# Mutating a minibinder against a thioredoxin domain-containing protein

A tryptophan in a loop, just ahead of a pair of closely spaced cysteines, is the landmark of this site on a thioredoxin domain-containing protein from Hydrocarboniphaga. The target sequence may represent a single domain, and the binder is a helical minibinder of 66 residues. All structures and outcomes here are computed predictions, with no experimental confirmation.

Target sequence: MALAAMSASAHAVSVGEPAPQLEAQDQSGAWQRLDSFKGKVVYIDFWASWCAPCRRSMPALDRLRTQWSNDLIVVGVNVDSEKPDALAFLKKTPVKFPIVFDPEGSWASRFDAPGMPTGYLIDRDGIVRHVNVGYQPSELSELEDLIKKAVEGRS

Starting binder: NNETEEEKKERELQEAQVELAALERAPVTEESKKRIRKFVKRFRERLPEQLKHPWFRNRIEALLAL

Co-folded model of the target and the binder:
Amino acid sequence: MALAAMSASAHAVSVGEPAPQLEAQDQSGAWQRLDSFKGKVVYIDFWASWCAPCRRSMPALDRLRTQWSNDLIVVGVNVDSEKPDALAFLKKTPVKFPIVFDPEGSWASRFDAPGMPTGYLIDRDGIVRHVNVGYQPSELSELEDLIKKAVEGRS
Amino acid sequence: NNETEEEKKERELQEAQVELAALERAPVTEESKKRIRKFVKRFRERLPEQLKHPWFRNRIEALLAL
């Protein structure tokens, strides 16, 4: 009763709802705008340098970006308060998808990310179709299937 | 069943993140306040290095202020 009535689910990003707008500069200074990705499937990955599972999840996402290069956009959102920590992580774990820096946690808060990593699969119409909390290697095939479904749902 | 120390720290961090999020969403009651105190004690014992990160420190401080 109290859990249901007091749940943050009314304010959390839920499957079936539009993704919150994200607009920020990436590591190259290029603007990344979620609404400009309409027509593509988007995966937003919230991560941090202190997140040990992110060392495995981020290369896996980079492989998916490559595998689905015509249909999938991946954006990493970093929540480190100190940008040099994020940059050191990326030097050791390079990826080719854009990284947006969120040192105040404002984007993580708007998406209601509970922890790191958390990923949001967003379909071609900007609707959240899956929220992936944490990283287990055994769940990668499920994510691949969800991406395929989202890509095919607008074909 | 023999996980490495690194694997144990990773598991503990993942479990802590899930519990932290659940505590943030729970109704404020005397029971939830007890759960918060137990969680914070465990966090300080098992993952003290994570408290330097504002992502954890600020959220834990907010819970303790309830």

In the starting model, the binder's His53, Trp55 and Phe56 gather around that tryptophan, the target's Trp50. The binder's first helix runs past the target's Pro53 and its Pro114–Met116 loop. Each variant is made from the running best and compared with it, beginning with the starting design. Mutations always refer to the binder.

## Variant 1: Q17E

Q17E lowers predicted affinity. In the first helix, Gln17 rests against the target's Gly115 and hydrogen-bonds to the Met116 backbone. Glutamate keeps both contacts, so they alone do not explain the fall. A charge may be more costly to bury here than a neutral amide.

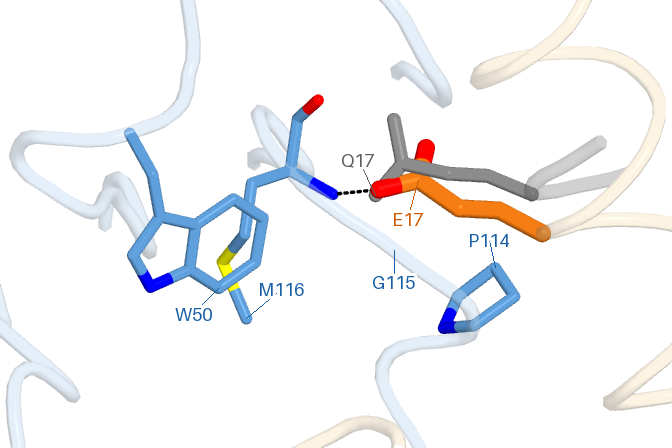
Q17E beside the target's Trp50, Gly115 and Met116, with the old side chain gray, the new one orange and target residues blue. Each close-up shows one of several predicted models, with close polar atoms joined by dashes; some don't hold up in repeat predictions, and the text doesn't count them.

## Variant 2: Q17M/R59Y

With Q17M/R59Y, predicted affinity falls sharply, and the binder has no reliable placement. Methionine cannot reproduce Gln17's hydrogen bond, while tyrosine replaces the fourth-helix arginine that bonds to the backbone of the target's Pro114. Either loss could be responsible.

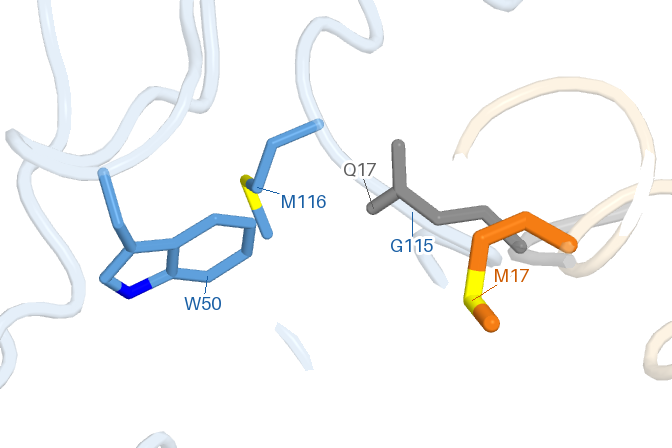
Q17M near the target's Trp50, Gly115 and Met116, with the variant laid onto the earlier pose.

## Variant 3: R25E/W55Y

R25E/W55Y leaves predicted affinity about level. Position 25, in the first helix, loses its salt bridge to the target's Asp112. In the fourth helix, Trp55 lay against the target's Trp50, Ala108, Gly115 and Met116. Tyrosine fills much the same place, reaches Val79 and hydrogen-bonds to the Ala113 and Gly115 backbone.

The binder's Lys52 also gains a salt bridge to the target's Asp85, and its His53 gains hydrogen bonds to Ser81. Gains and losses may cancel, and neither mutation is kept.

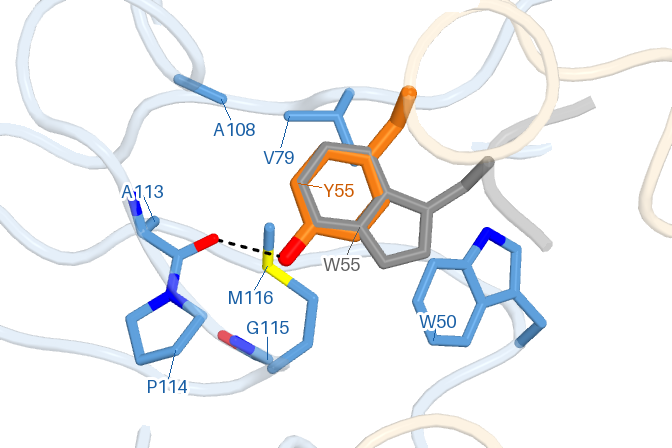
W55Y among the target's Trp50, Val79, Ala108 and Ala113–Met116.

## Variant 4: P27W

A large fall in predicted affinity follows P27W. Pro27 sits in a binder loop with no steady target contact, yet the variant cannot be docked with confidence. Contacts offer no explanation, though proline's rigidity may help shape the loop.

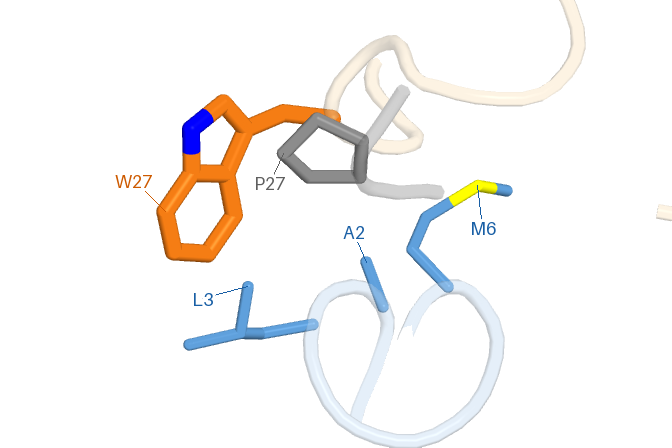
P27W with the target's Ala2, Leu3 and Met6.

## Variant 5: E10F

Predicted affinity drops steeply with E10F, and the pose becomes uncertain. Glu10, in the first helix, lies against the target's Pro53 and forms a salt bridge with Arg56. Phenylalanine cannot pair with that charge, and its ring may fit poorly there.

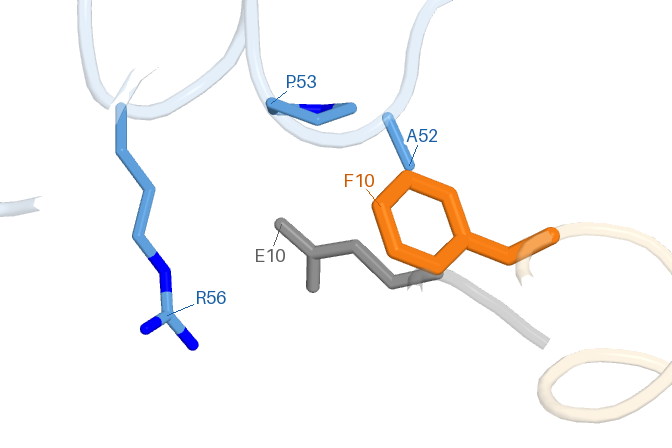
E10F beside the target's Ala52, Pro53 and Arg56.

## Variant 6: P54A/R59Q

P54A/R59Q brings predicted affinity down, and no dependable pose emerges. The binder's Pro54 touches the target's Ser81 and probably helps start the fourth helix. Glutamine at 59 is shorter than arginine and may not reach the Pro114 backbone. The two effects cannot be separated.

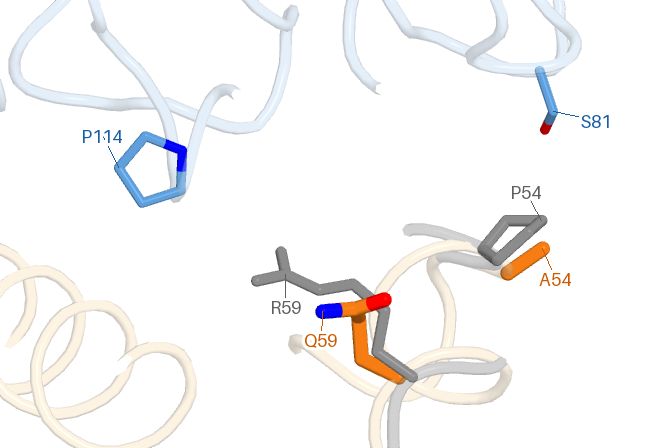
P54A/R59Q near the target's Ser81 and Pro114, with the variant superimposed on the earlier pose.

## Variant 7: Q14H

Q14H sends predicted affinity far lower, leaving the binder's position unresolved. Gln14 extends from the first helix onto the target's Pro53. A histidine ring may not match the shape and hydrogen-bonding geometry of the amide.

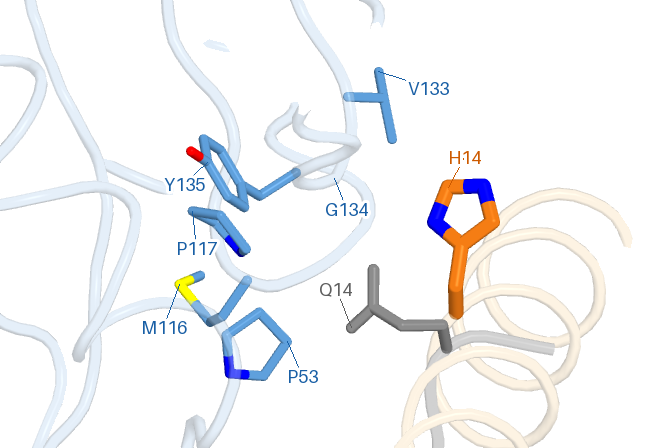
Q14H near the target's Pro53, Met116, Pro117 and Val133–Tyr135.

## Variant 8: R25M

Under R25M, predicted affinity falls a long way and the model finds no convincing pose. Methionine removes the salt bridge to the target's Asp112, which may matter. Variant 3 lost the same bridge without a net penalty, however, perhaps because its tyrosine compensated.

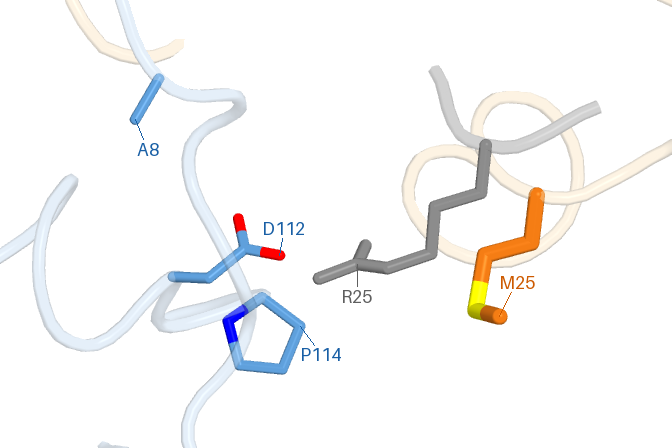
R25M with the target's Ala8, Asp112 and Pro114.

## Variant 9: Q17L

Q17L causes a large drop in predicted affinity, with no trustworthy pose. Leucine is close to glutamine in size but cannot hydrogen-bond through its side chain to the target's Met116 backbone. Together with Q17E, this suggests that the spot suits a polar but uncharged group.

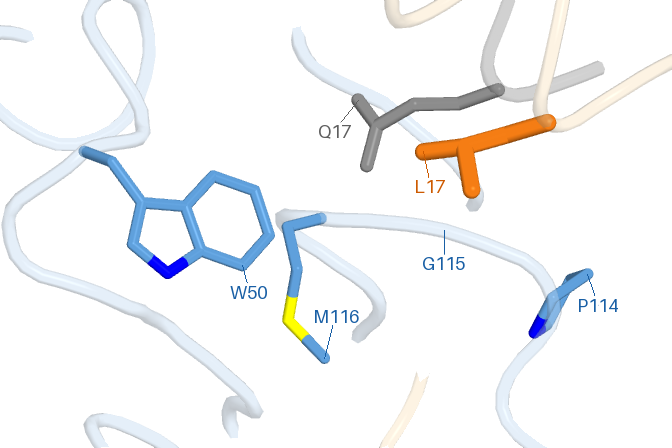
Q17L beside the target's Trp50 and Pro114–Met116.

## Variant 10: A26W

Predicted affinity falls with A26W. Neither alanine nor tryptophan makes a steady target contact from this binder loop, so the contacts leave the result unexplained.

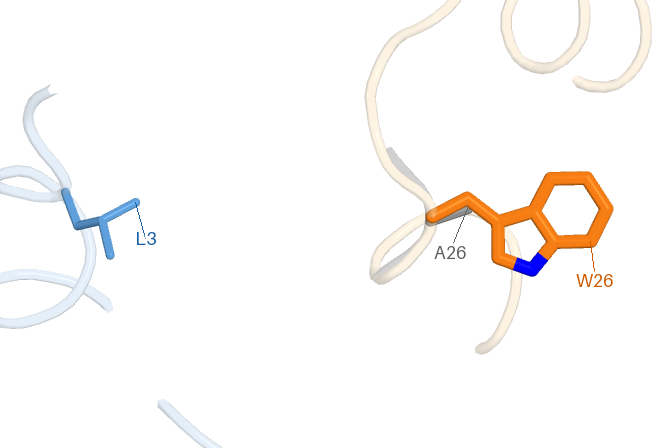
A26W with the target's Leu3.

## Variant 11: Q17L/R25K

Q17L/R25K lowers predicted affinity greatly and yields no secure placement. Lysine retains the positive charge that paired with the target's Asp112, but leucine again removes the bond to Met116. Since Q17L alone causes a large fall, little can be learned about the lysine.

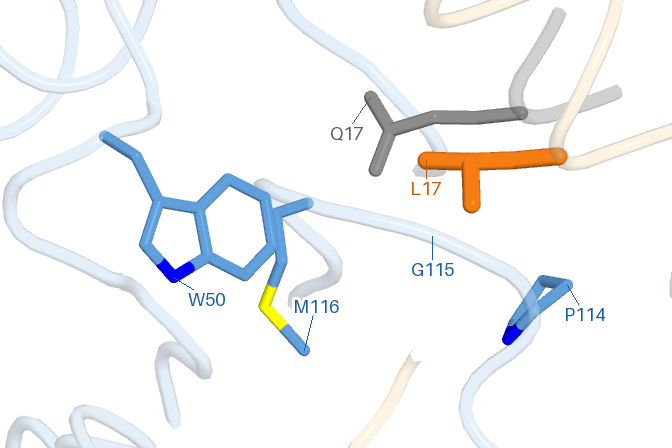
Q17L near the target's Trp50, Gly115 and Met116.

## Variant 12: E10K/A21I

For E10K/A21I, predicted affinity plunges and the pose is in doubt. Lysine puts a positive charge where Glu10 paired with the target's Arg56. Further along the first helix, isoleucine adds branched bulk where Ala21 sits against the target's Pro114. Repulsion, crowding or both may be involved.

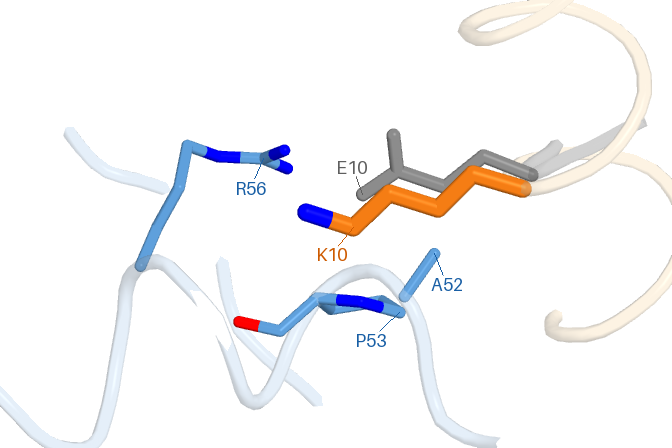
E10K near the target's Ala52, Pro53 and Arg56, with the variant overlaid on the earlier pose.

## Variant 13: W55F

W55F raises predicted affinity by a wide margin. Phenylalanine keeps the tryptophan's contacts with the target's Trp50, Ala108, Gly115 and Met116, and adds Val79. The pose shifts, the binder's Lys52 pairs with the target's Asp85, and its His53 hydrogen-bonds to both the backbone and side chain of Ser81.

The smaller ring probably seats better in this largely nonpolar pocket. Tyrosine came with the same gains at Lys52 and His53, but its pairing with R25E prevents a clean comparison. This variant becomes the running best.

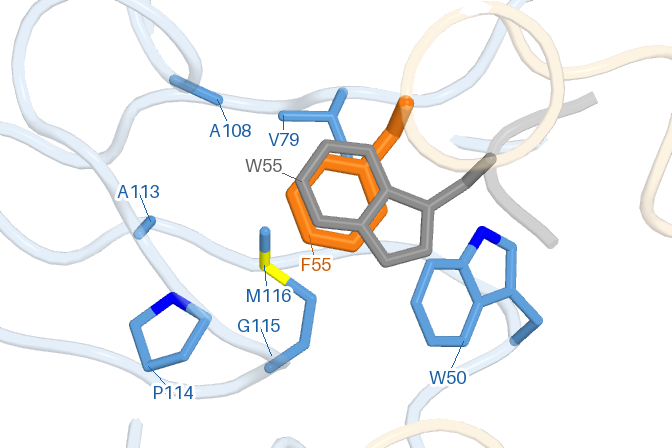
W55F among the target's Trp50, Val79, Ala108 and Ala113–Met116.

## Variant 14: L47F/L51E

Predicted affinity rises with L47F/L51E. Position 47 lies in a loop and position 51 in the third helix, and neither holds a steady target contact before or after. Elsewhere, the binder's Gln14 regains contact with the target's Pro53 and hydrogen-bonds to the Met116 backbone. The effect is probably indirect, perhaps through the binder's own packing, and cannot be assigned to either mutation. Both are carried forward.

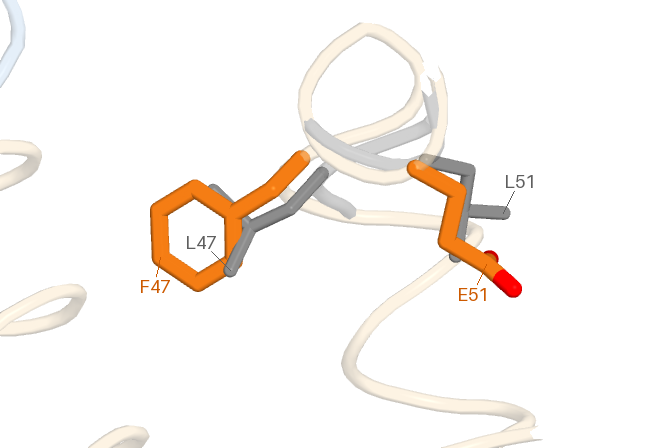
L47F/L51E, with no target residue close enough to be drawn.

## Variant 15: L13V/F55H

With L13V/F55H comes a steep fall in predicted affinity, and the binder no longer docks convincingly. In the running best, Leu13 of the first helix and Phe55 both press against the target's Trp50. Valine shortens one contact surface, while histidine puts a polar ring into the nonpolar pocket. Either could loosen the fit.

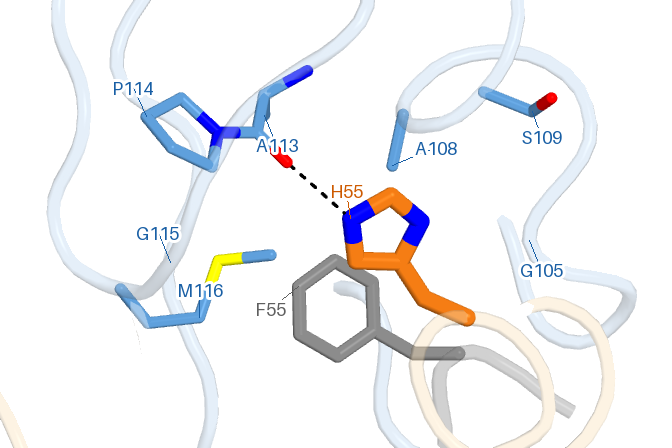
F55H near the target's Gly105, Ala108, Ser109 and Ala113–Met116.

## Variant 16: Q14M/Q50N

Q14M/Q50N cuts predicted affinity heavily. Methionine gives up Gln14's contact with the target's Pro53 and its bond to Met116, lying instead against Pro114, Gly115, Val133 and Gly134. Position 50, in the binder's third helix, only grazes the target's Trp50 with either side chain.

The pose shifts. The binder's Glu10 recovers its contacts with the target's Pro53 and Arg56, but Ala21 leaves Pro114, Lys52 leaves Asp85 and His53 leaves Asp80. The methionine may pull the binder out of register, though it is not tested alone.

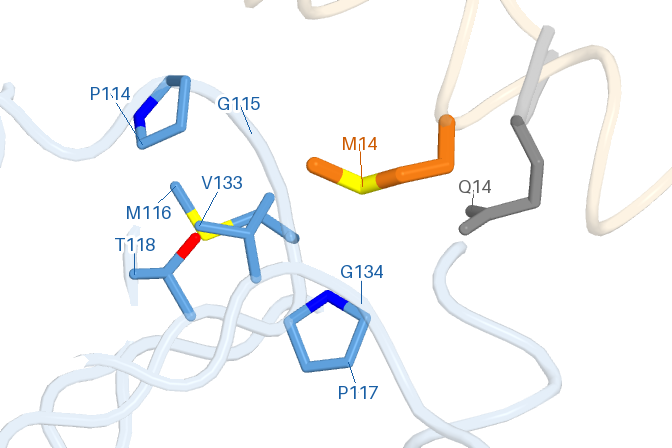
Q14M beside the target's Pro114–Thr118, Val133 and Gly134.

## Variant 17: A16S/H53Q

A16S/H53Q lifts predicted affinity. Position 16, in the first helix, has no steady target contact either way. In the binder's loop, Gln53 keeps the histidine's contact with the target's Trp50 and its hydrogen bonds to Ser81, but no longer touches Asp80.

The binder's Gln50 now settles against Trp50, while Lys52 loses its bridge to the target's Asp85 and Pro54 loses contact with Pro103. A closer fit around the tryptophan may outweigh these losses, although neither mutation is isolated. Both are kept.

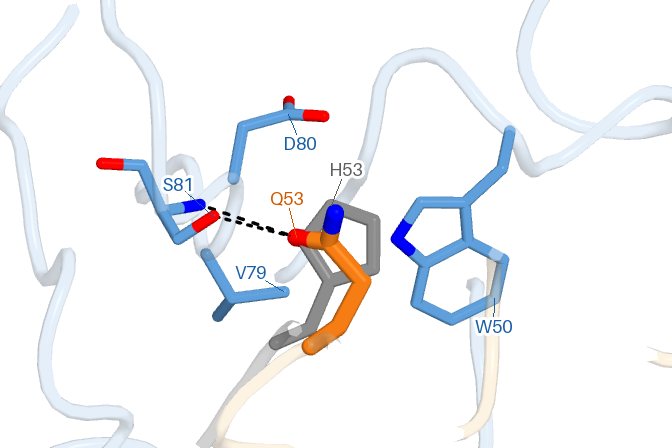
H53Q beside the target's Trp50, Val79, Asp80 and Ser81.

## The final design

The best design overall is variant 17, carrying A16S/L47F/L51E/H53Q/W55F. Its predicted affinity is far above that of the start, and its interface is modelled with confidence.

Final binder: NNETEEEKKERELQESQVELAALERAPVTEESKKRIRKFVKRFRERFPEQEKQPFFRNRIEALLAL

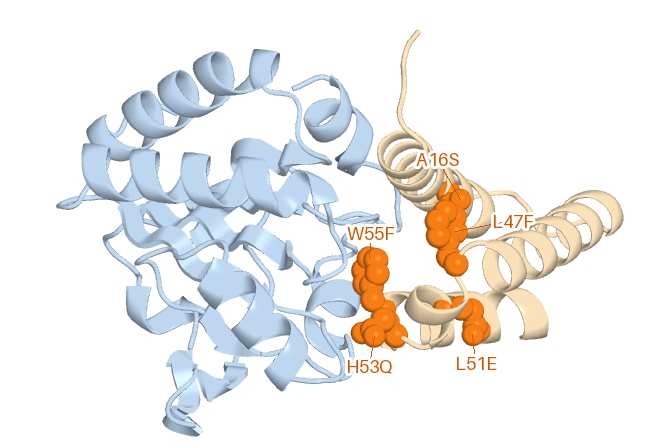
The final complex, with the target pale blue, the binder pale orange and side chains that differ from the start as orange spheres.

## What the target wants

The predictions favor a binder that surrounds the target's Trp50, here with Leu13, Gln50, Gln53, Phe55 and Phe56. The clearest gain comes from phenylalanine rather than tryptophan at position 55, in the pocket lined by the target's Trp50, Val79, Ala108, Gly115 and Met116.

Around this core, they favor polar side chains that bond to the target's backbone: Gln17 to Met116, Arg59 to Pro114, Gln53 to Ser81 and Asn58 to Glu104. The binder's small Ala21 fits against the target's Pro114, and its Pro54 against Ser81 and Glu104. Glu10, Gln14 and Arg25 are also worth keeping, since single substitutions at each lower predicted affinity in the starting design, although the original salt bridges are absent from the final model.

The predictions argue against a negative or nonpolar side chain at position 17 and against tryptophan at loop positions 26 and 27. Histidine at 55 and extra bulk at 21 are suspect too, though each is seen only alongside another mutation.